# A nanobody against a Klebsiella winged helix-turn-helix transcriptional regulator

Target sequence: MEETGKTAAGKSPLSSKNEILSGCQAQTIFNHITSKWGVKTIIVLMQGELRFSQLKRHLHNITDRMLIKTLHELEEDGLICREFNETERNKAFYSLSSEGNELAVILKSVTEWVQSFSTRSS

Starting nanobody, numbered sequentially along the chain: EVQLVESGGGLVQTGGSLRLSCTASGSGPFGATVGWYRQVPGTQYELVAGIASGGRIKYEDSVKGRFTISRDNAKNTLYLQMNSLKPEDTGMYYCAGSFPGYADNSWGQGTQVTVSS

Predicted complex (target, then binder):
Amino acid sequence: MEETGKTAAGKSPLSSKNEILSGCQAQTIFNHITSKWGVKTIIVLMQGELRFSQLKRHLHNITDRMLIKTLHELEEDGLICREFNETERNKAFYSLSSEGNELAVILKSVTEWVQSFSTRSS
Amino acid sequence: EVQLVESGGGLVQTGGSLRLSCTASGSGPFGATVGWYRQVPGTQYELVAGIASGGRIKYEDSVKGRFTISRDNAKNTLYLQMNSLKPEDTGMYYCAGSFPGYADNSWGQGTQVTVSS
């Protein structure tokens, strides 16, 4: 099926796709960084490393489950780092990776653009 | 709940070596962040060695050059190779690790390391 369809309709993947990006990994990362809590988490961490409880306070109304999920996704993506606390064996700190800092600057610019745009409309 | 089991502790003379191992009992793979802590009774826990997200390795100053942390993802096992042991290395050693779905690290009951002069 796919091999036959590929030969006869070699252009069909381009014409049938609604995706901005190609590749499963790129699409997955895009979904994480454009999500409500993904964007906010990345931007909040621009201020420096934070513990889970500090992140939760900055991310008003996020549930524990949602914050845990968001942190896990961003860590798997390589955008944040989980660090050990030197003396509290069961506590971890979260910070932006080098790549996460690059992305955070971009995302912050998007939020600034939205803020400016929304003010012009009112 | 995740259960971690340390092994490889024991009594060794100054200058000797030990290799600690840590496995997760009945749980999935370790996450990216793993490490070893130690405690002499009546003192604070201290981080001995850790592997943070992205593979960065951190050692407590007094063990640098003597201890090596490593992990084997195929065996889901964390190791601490301890060389050139000194009496001040004596203590209870605990592994700690991150796991998917948990905000905080899990850790075990520890393995005793005793270094005699």
């Amino acid at each position: 099926m796919e091999e036959t369809g590929k030969t006869a309709a070699g252009k069909s993947p381009l014409s049938s796709k609604n995706e901005i990006l190609s590749g499963c990994q790129a699409q997955t990362i895009f979904n994480h960084i454009t999500s409500k809590w993904g964007v906010k988490t990345i931007i909040v961490l621009m201020q420096g490393e934070l513990r889970f409880s500090q992140l939760k306070r900055h991310l008003h109304n996020i549930t524990d489950r949602m914050l845990i999920k968001t942190l896990h996704e961003l860590e798997e993506d390589g955008l944040i780092c989980r660090e050990f606390n030197e003396t509290e064996r069961n506590k971890a700190f979260y910070s932006l990776s080098s790549e996460g800092n690059e992305l955070a600057v971009i995302l912050k610019s998007v939020t600034e653009w939205v803020q400016s745009f929304s003010t012009r409309s009112s | 709940e995740v259960q971690l089991v340390e092994s490889g502790g024991g009594l060794v003379q100054t200058g000797g070596s030990l290799r600690l191992s840590c496995t997760a009992s009945g749980s999935g793979p370790f996450g990216a962040t793993v490490g070893w802590y130690r405690q002499v009774p009546g003192t604070q826990y201290e981080l001995v060695a850790g592997i943070a997200s992205g593979g960065r390795i951190k050692y407590e100053d007094s063990v640098k050059g003597r201890f090596t942390i490593s992990r084997d993802n195929a065996k889901n096992t964390l190791y601490l190779q301890m060389n050139s042991l000194k009496p001040e290395d004596t203590g209870m050693y605990y592994c700690a690790g991150s796991f998917p779905g948990y905000a905080d690290n899990s850790w075990g009951q520890g393995t005793q390391v005793t270094v005699s002069s």

Every structure and binding effect here comes from computed models of the complex, not from measurement.

## Round 1: Asn105Phe

We begin in the binder's CDR3, where Asn105 hydrogen-bonds to the target's Arg82 and pairs backbones with its Asn90. With phenylalanine here, predicted binding is about the same. The ring lies against target Arg82, Phe84 and Ala92, but the hydrogen bonds go, so the trade may simply be even. We keep the starting design as our baseline.

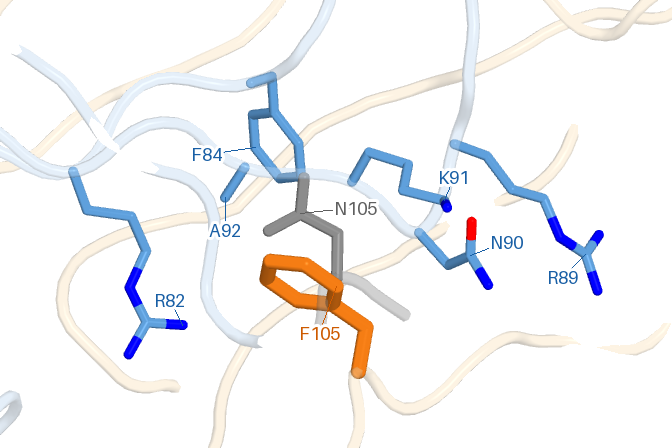
Asn105Phe near target Arg82, Phe84 and Asn90, with the old side chain gray, the new one orange and target residues blue. These views use one predicted model apiece and draw its polar contacts as dashes; some don't hold up in repeat predictions, and the text doesn't count them.

## Round 2: Pro100Tyr

Pro100, also in CDR3, rests against His72 on a target helix. The tyrosine variant is predicted to bind more tightly and becomes the baseline. Its partner is still His72, but an aromatic ring may cover the histidine better, and removing proline may let the loop settle.

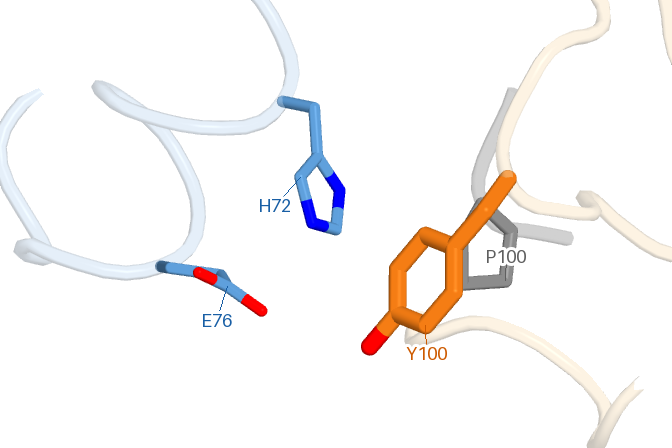
Pro100Tyr beside target His72 and Glu76.

## Round 3: Thr33Ser + Gly50Val

Thr33 in CDR1 touches the target's Arg82 and Phe84, while Gly50 in CDR2 only grazes Phe84. The pair ranks lower, and we leave it. Ser33 keeps the same partners, Val50 finds no lasting one, and binder Ser53 loses touch with target Cys81. Either the missing methyl group or the added bulk could be responsible.

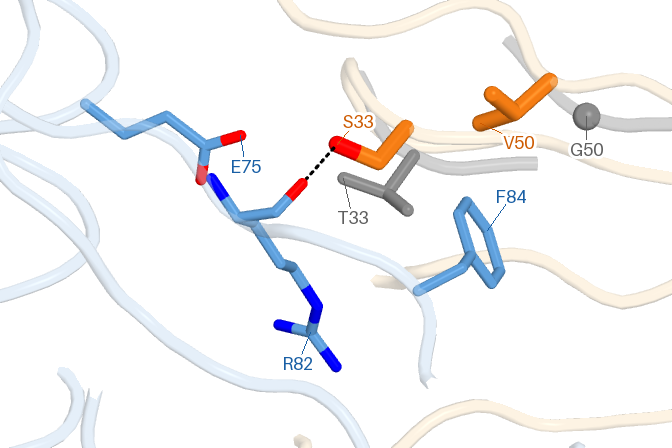
Thr33Ser + Gly50Val with target Glu75, Arg82 and Phe84.

## Round 4: Ala52Arg + Gly55Arg + Asn105Phe

In CDR2, Ala52 touches target Phe84 and Gly55 has no steady partner. Asn105 hydrogen-bonds to target Arg82, Arg89 and Asn90. This combination comes out ahead in the prediction, giving us a new baseline.

The binder shifts on the target. Arg52 forms a salt bridge with Glu83, and Arg55 hydrogen-bonds to the backbone of Glu76. Phe105 lies across target residues Arg82 to Phe84 and keeps the backbone pairing with Asn90. Positive charge plausibly suits these glutamates, and Asn105Phe alone made little difference, but we cannot credit any single mutation.

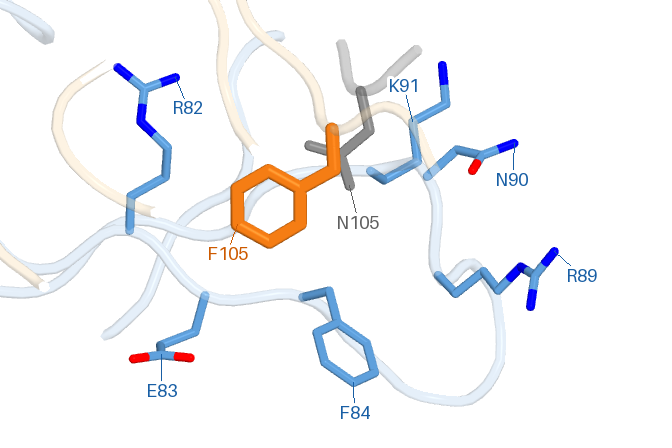
Asn105Phe with target Arg82, Glu83, Phe84 and Asn90.

## Round 5: Val34Gly + Tyr100Pro + Ala103Pro

Val34 in CDR1 makes no steady target contact. Tyr100 now touches target His72 and hydrogen-bonds to Glu76. Ala103 in CDR3 sits against the target's Phe52 and Ile68, its backbone bonded to Arg82 and Tyr94.

The variant is predicted to bind far more weakly, so the baseline stands. Pro103 keeps alanine's contacts and Gly34 gains none, but Pro100 loses Glu76, and hydrogen bonds to target Glu75 and Glu86 disappear. The prolines may distort the loop, or glycine may loosen the fold.

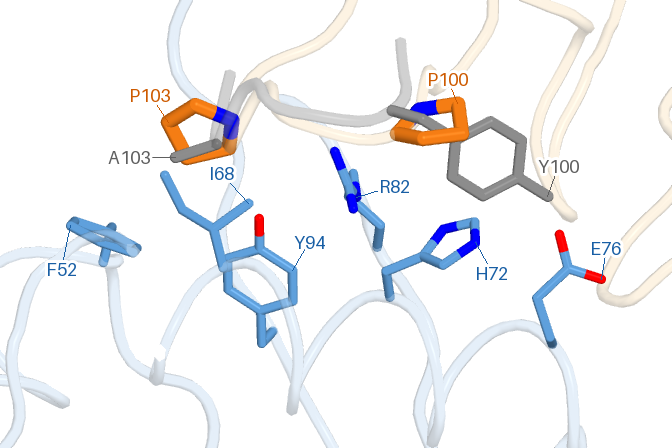
Tyr100Pro and Ala103Pro with target Phe52, Ile68, His72 and Glu76.

## Round 6: Arg52Ser + Arg55Leu + Tyr100Phe

These binder residues make polar contacts with the target's Glu83 and Glu76, and Tyr100 also touches His72. The result ranks far lower and is dropped. No reliable binding arrangement emerges, so we have no new contacts to read. Removing the positive charges and the tyrosine hydroxyl together probably leaves those glutamates poorly matched.

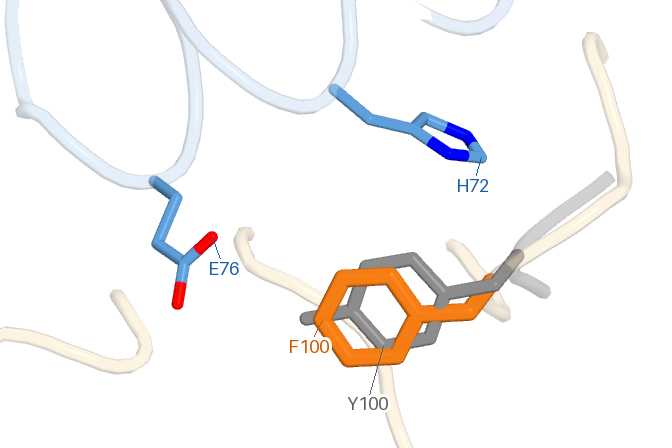
Tyr100Phe near target His72 and Glu76.

## Round 7: Tyr100Pro + Ala103Pro

Now take the prolines with Val34 left intact, replacing the tyrosine at target His72 and Glu76 and the alanine at Phe52 and Ile68. Again the design comes out far behind in the prediction, and we keep the baseline. Pro100 loses Glu76, and Pro103 loses the backbone bond to Arg82. So the prolines suffice without Val34Gly, and round 2 makes Tyr100Pro the likelier cause.

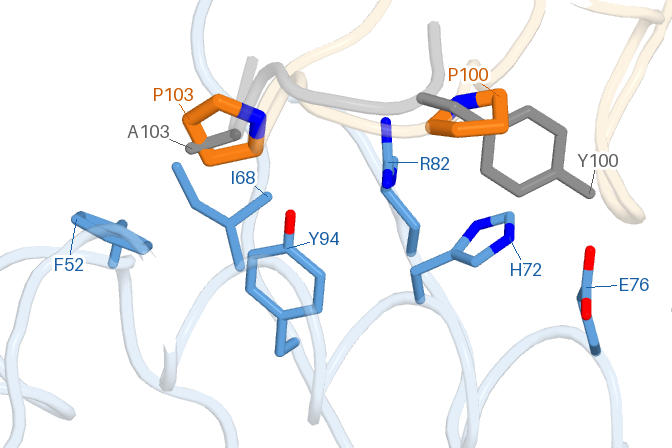
Tyr100Pro + Ala103Pro with target Phe52, Ile68, His72, Glu76 and Arg82.

## Round 8: Thr33Ile + Ser53Ile + Arg55Leu

The binder's Thr33 and Ser53 hydrogen-bond to target Glu75, and Arg55 to the backbone of Glu76. With all three hydrophobic, the design is predicted to bind much more weakly and is set aside. The model cannot place it with confidence. These side chains offer no hydrogen bonds, which likely makes them poor neighbors for an acidic patch.

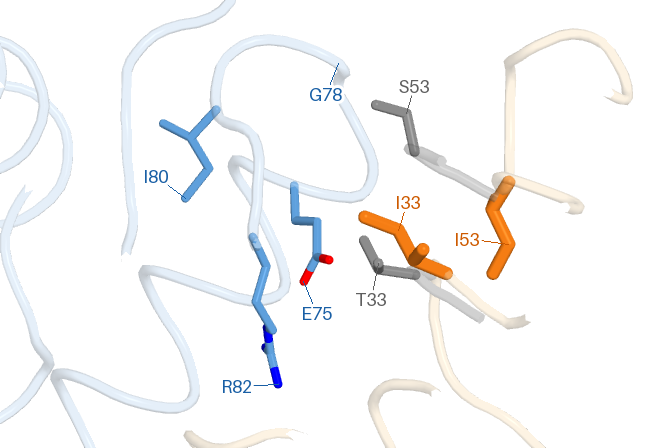
Thr33Ile and Ser53Ile near target Glu75 and Arg82.

## Round 9: Arg56Lys + Phe105Lys

Arg56 in CDR2 just brushes the target's Glu99, whereas Phe105 covers its Arg82, Glu83, Phe84 and Asn90. The double lysine ranks far lower, and the baseline stays. Its placement is uncertain. I suspect position 105, where a positive charge replaces a ring beside Arg82, although the mutations are not separated.

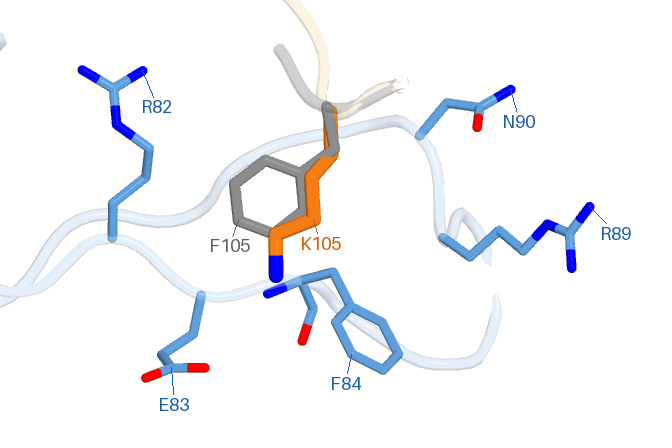
Phe105Lys, with the variant laid onto the earlier design's pose, near target Arg82, Glu83, Phe84 and Asn90.

## Round 10: Ser98Gly + Phe99Leu

In CDR3, Ser98 touches target Arg82, and the backbone of Phe99 hydrogen-bonds to His72. Together these mutations are predicted to bind more tightly, and we carry both forward.

Gly98 hardly reaches Arg82, and Leu99 keeps the same backbone bond. The gains are further along the loop: the backbone of binder Gly101 bonds to His72, and those of Tyr102 and Asp104 to Arg82. Smaller side chains may let CDR3 seat better, even though Tyr100 loses touch with Glu76.

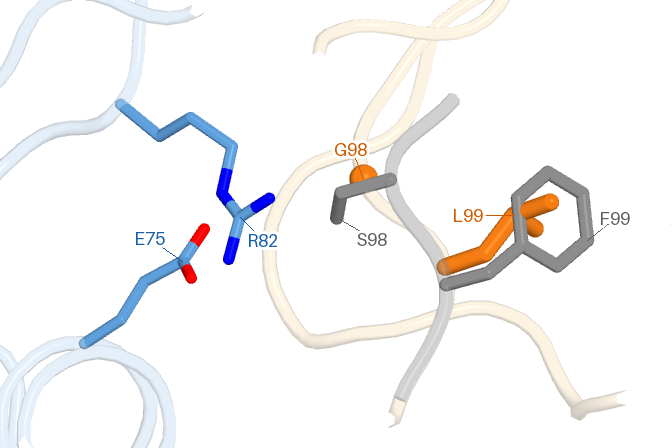
Ser98Gly + Phe99Leu with target Glu75 and Arg82.

## Round 11: Phe105Met

The binder's Phe105 now contacts target Arg82, Glu83, Phe84 and Ala92 and pairs backbones with Asn90. Methionine comes out far behind in the prediction, so phenylalanine stays. No dependable pose is found. Hydrophobicity alone seems insufficient, and this baseline may rely on a flat ring here, even though asparagine served equally well in the starting design.

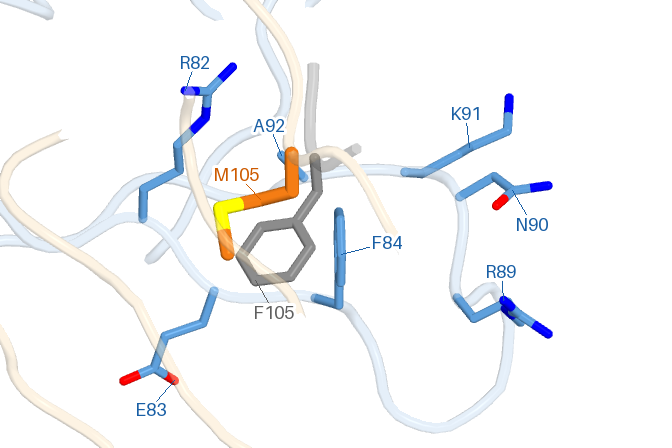
Phe105Met with target Arg82, Glu83, Phe84, Asn90 and Ala92.

## Round 12: Gly98Ser + Ala103Pro

Binder Gly98 skims target Arg82, and Ala103 sits against Phe52 and Ile68, bonded through its backbone to Arg82 and Tyr94. The variant ranks about level, leaving the baseline in place. Ser98 regains Arg82, while Pro103 keeps the hydrophobic contacts but loses the Tyr94 bond. Unless the effects cancel, this suggests that Leu99 mattered more in round 10 and Tyr100Pro more in round 7.

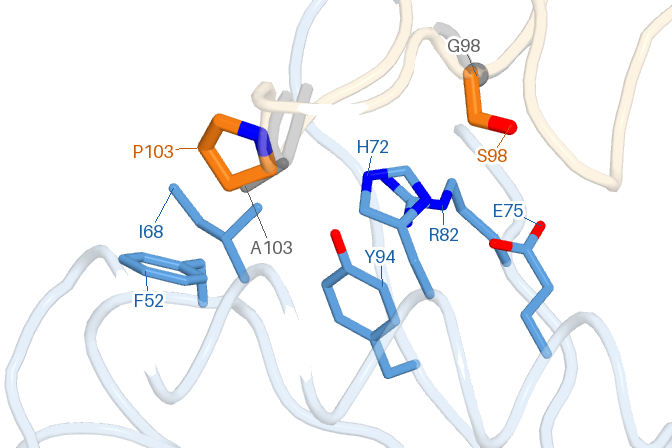
Gly98Ser + Ala103Pro with target Phe52, Ile68, Arg82 and Tyr94.

## Round 13: Ala103Ser

Here only binder Ala103 changes, at its site against target Phe52 and Ile68. Predicted binding hardly moves, and we keep alanine. Serine loses Ile68 but retains Phe52 and the backbone bonds to Arg82 and Tyr94. Small size may matter more here than strict hydrophobicity.

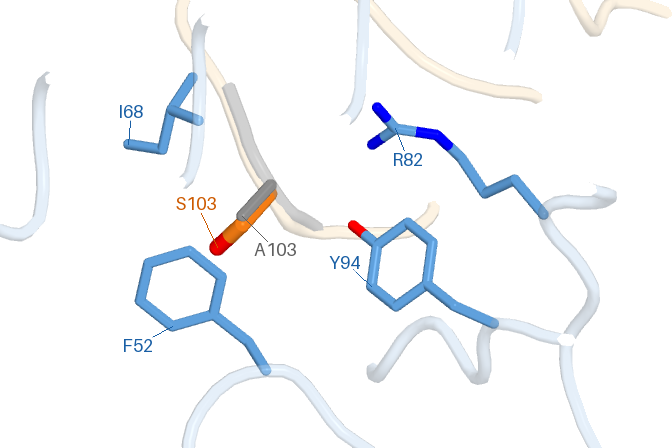
Ala103Ser with target Phe52, Ile68, Arg82 and Tyr94.

## Round 14: Tyr100Leu + Ala103Trp

Binder Tyr100 lies against target His72, and Ala103 against Phe52 and Ile68. This pair is predicted to bind far more weakly and is not kept. Both new side chains reach those same partners, but backbone bonds from binder positions 33, 99 and 103 to target Glu75, His72 and Arg82, respectively, are lost. Tryptophan may push the loop outward, or leucine may be a poor substitute for the ring.

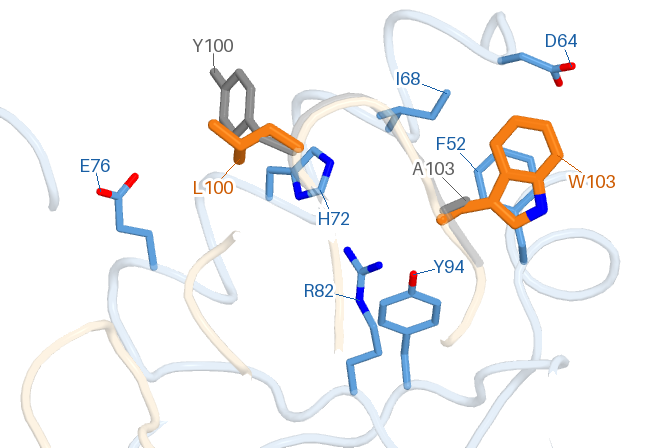
Tyr100Leu + Ala103Trp with target Phe52, Ile68, His72 and Arg82.

## Round 15: Leu99Asn

The binder's Leu99 meets the target through a backbone bond to His72. Asparagine ranks much lower, so leucine remains. The pose shifts, Asn99 only grazes Arg82, and the backbone bonds from binder positions 99, 101 and 102 to His72 vanish. Since phenylalanine also supported the bond at 99, a hydrophobic side chain probably helps hold the loop's shape.

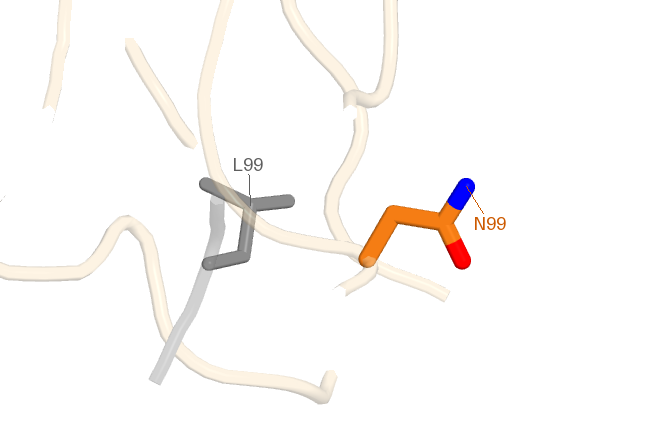
Leu99Asn, with the old binder laid onto the new pose and no target residue close enough to draw.

## Round 16: Tyr102Phe

Tyr102 in CDR3 bonds to target His72 and Arg82 through its backbone. Phenylalanine comes out about even in the prediction, and the baseline is unchanged. Those bonds survive, though neighboring Ala103 loses target Ile68. The hydroxyl appears dispensable.

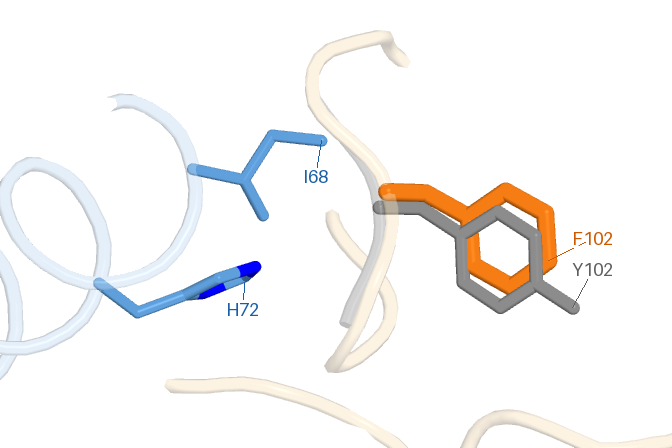
Tyr102Phe near target Ile68 and His72.

## Round 17: Thr33Lys + Gly101Ser + Asp104Thr

Binder Thr33 hydrogen-bonds to target Glu75, while the backbones of Gly101 and Asp104 bond to His72 and Arg82, respectively. The variant is predicted to bind far more weakly and is discarded. Without a trustworthy pose, contacts cannot explain why. Lysine may be too long despite its complementary charge, or the CDR3 mutations may bend the loop.

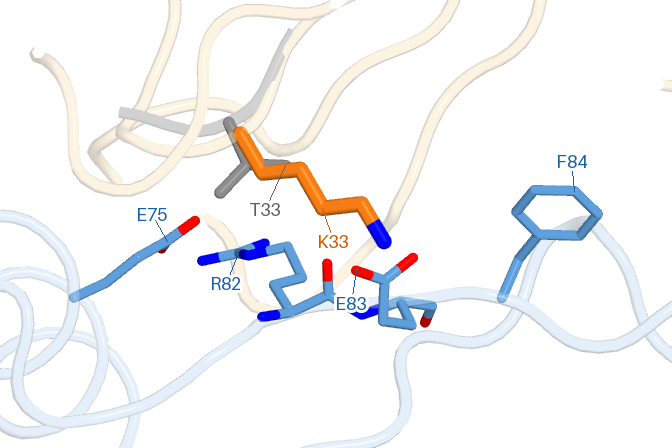
Thr33Lys, with the variant laid onto the earlier design's pose, near target Glu75 and Arg82.

## What this target wants

The best design is the one from round 10, carrying Ala52Arg + Gly55Arg + Ser98Gly + Phe99Leu + Pro100Tyr + Asn105Phe. It ranks far higher than the start, with moderate confidence in its predicted interface.

Final nanobody: EVQLVESGGGLVQTGGSLRLSCTASGSGPFGATVGWYRQVPGTQYELVAGIRSGRRIKYEDSVKGRFTISRDNAKNTLYLQMNSLKPEDTGMYYCAGGLYGYADFSWGQGTQVTVSS

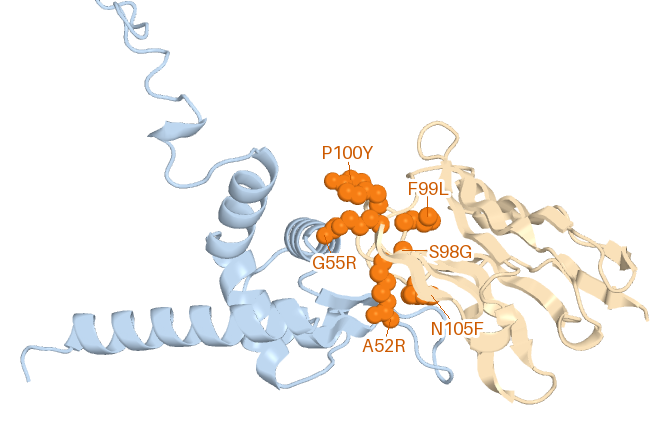
The final complex, with the target pale blue, the binder pale orange and side chains that differ from the start as orange spheres.

The predictions favor a CDR3 whose backbone can hydrogen-bond to the target's His72, Arg82 and Tyr94. That appears to call for leucine at binder position 99, tyrosine at 100 against His72, and a small residue at 103 beside Phe52 and Ile68. They also favor phenylalanine at 105, across target Arg82 to Phe84. Positions 98 and 102 seem tolerant of conservative changes.

Toward the target's glutamates, the favored designs keep polar partners: Thr33 for Glu75 and Arg52 for Glu83. Arg55 accompanies them, though its own contribution is unresolved. The framework's Tyr37, Gln44, Tyr45 and Trp107, never varied, complete the modelled interface around target Phe84, Glu86 and Arg89.

The predictions argue against asparagine at 99, proline at 100 and methionine at 105. Less certainly, because these came in combinations, they disfavor lysine at 33 or 105, a bulky residue at 103, and hydrophobic replacements facing Glu75 and Glu76.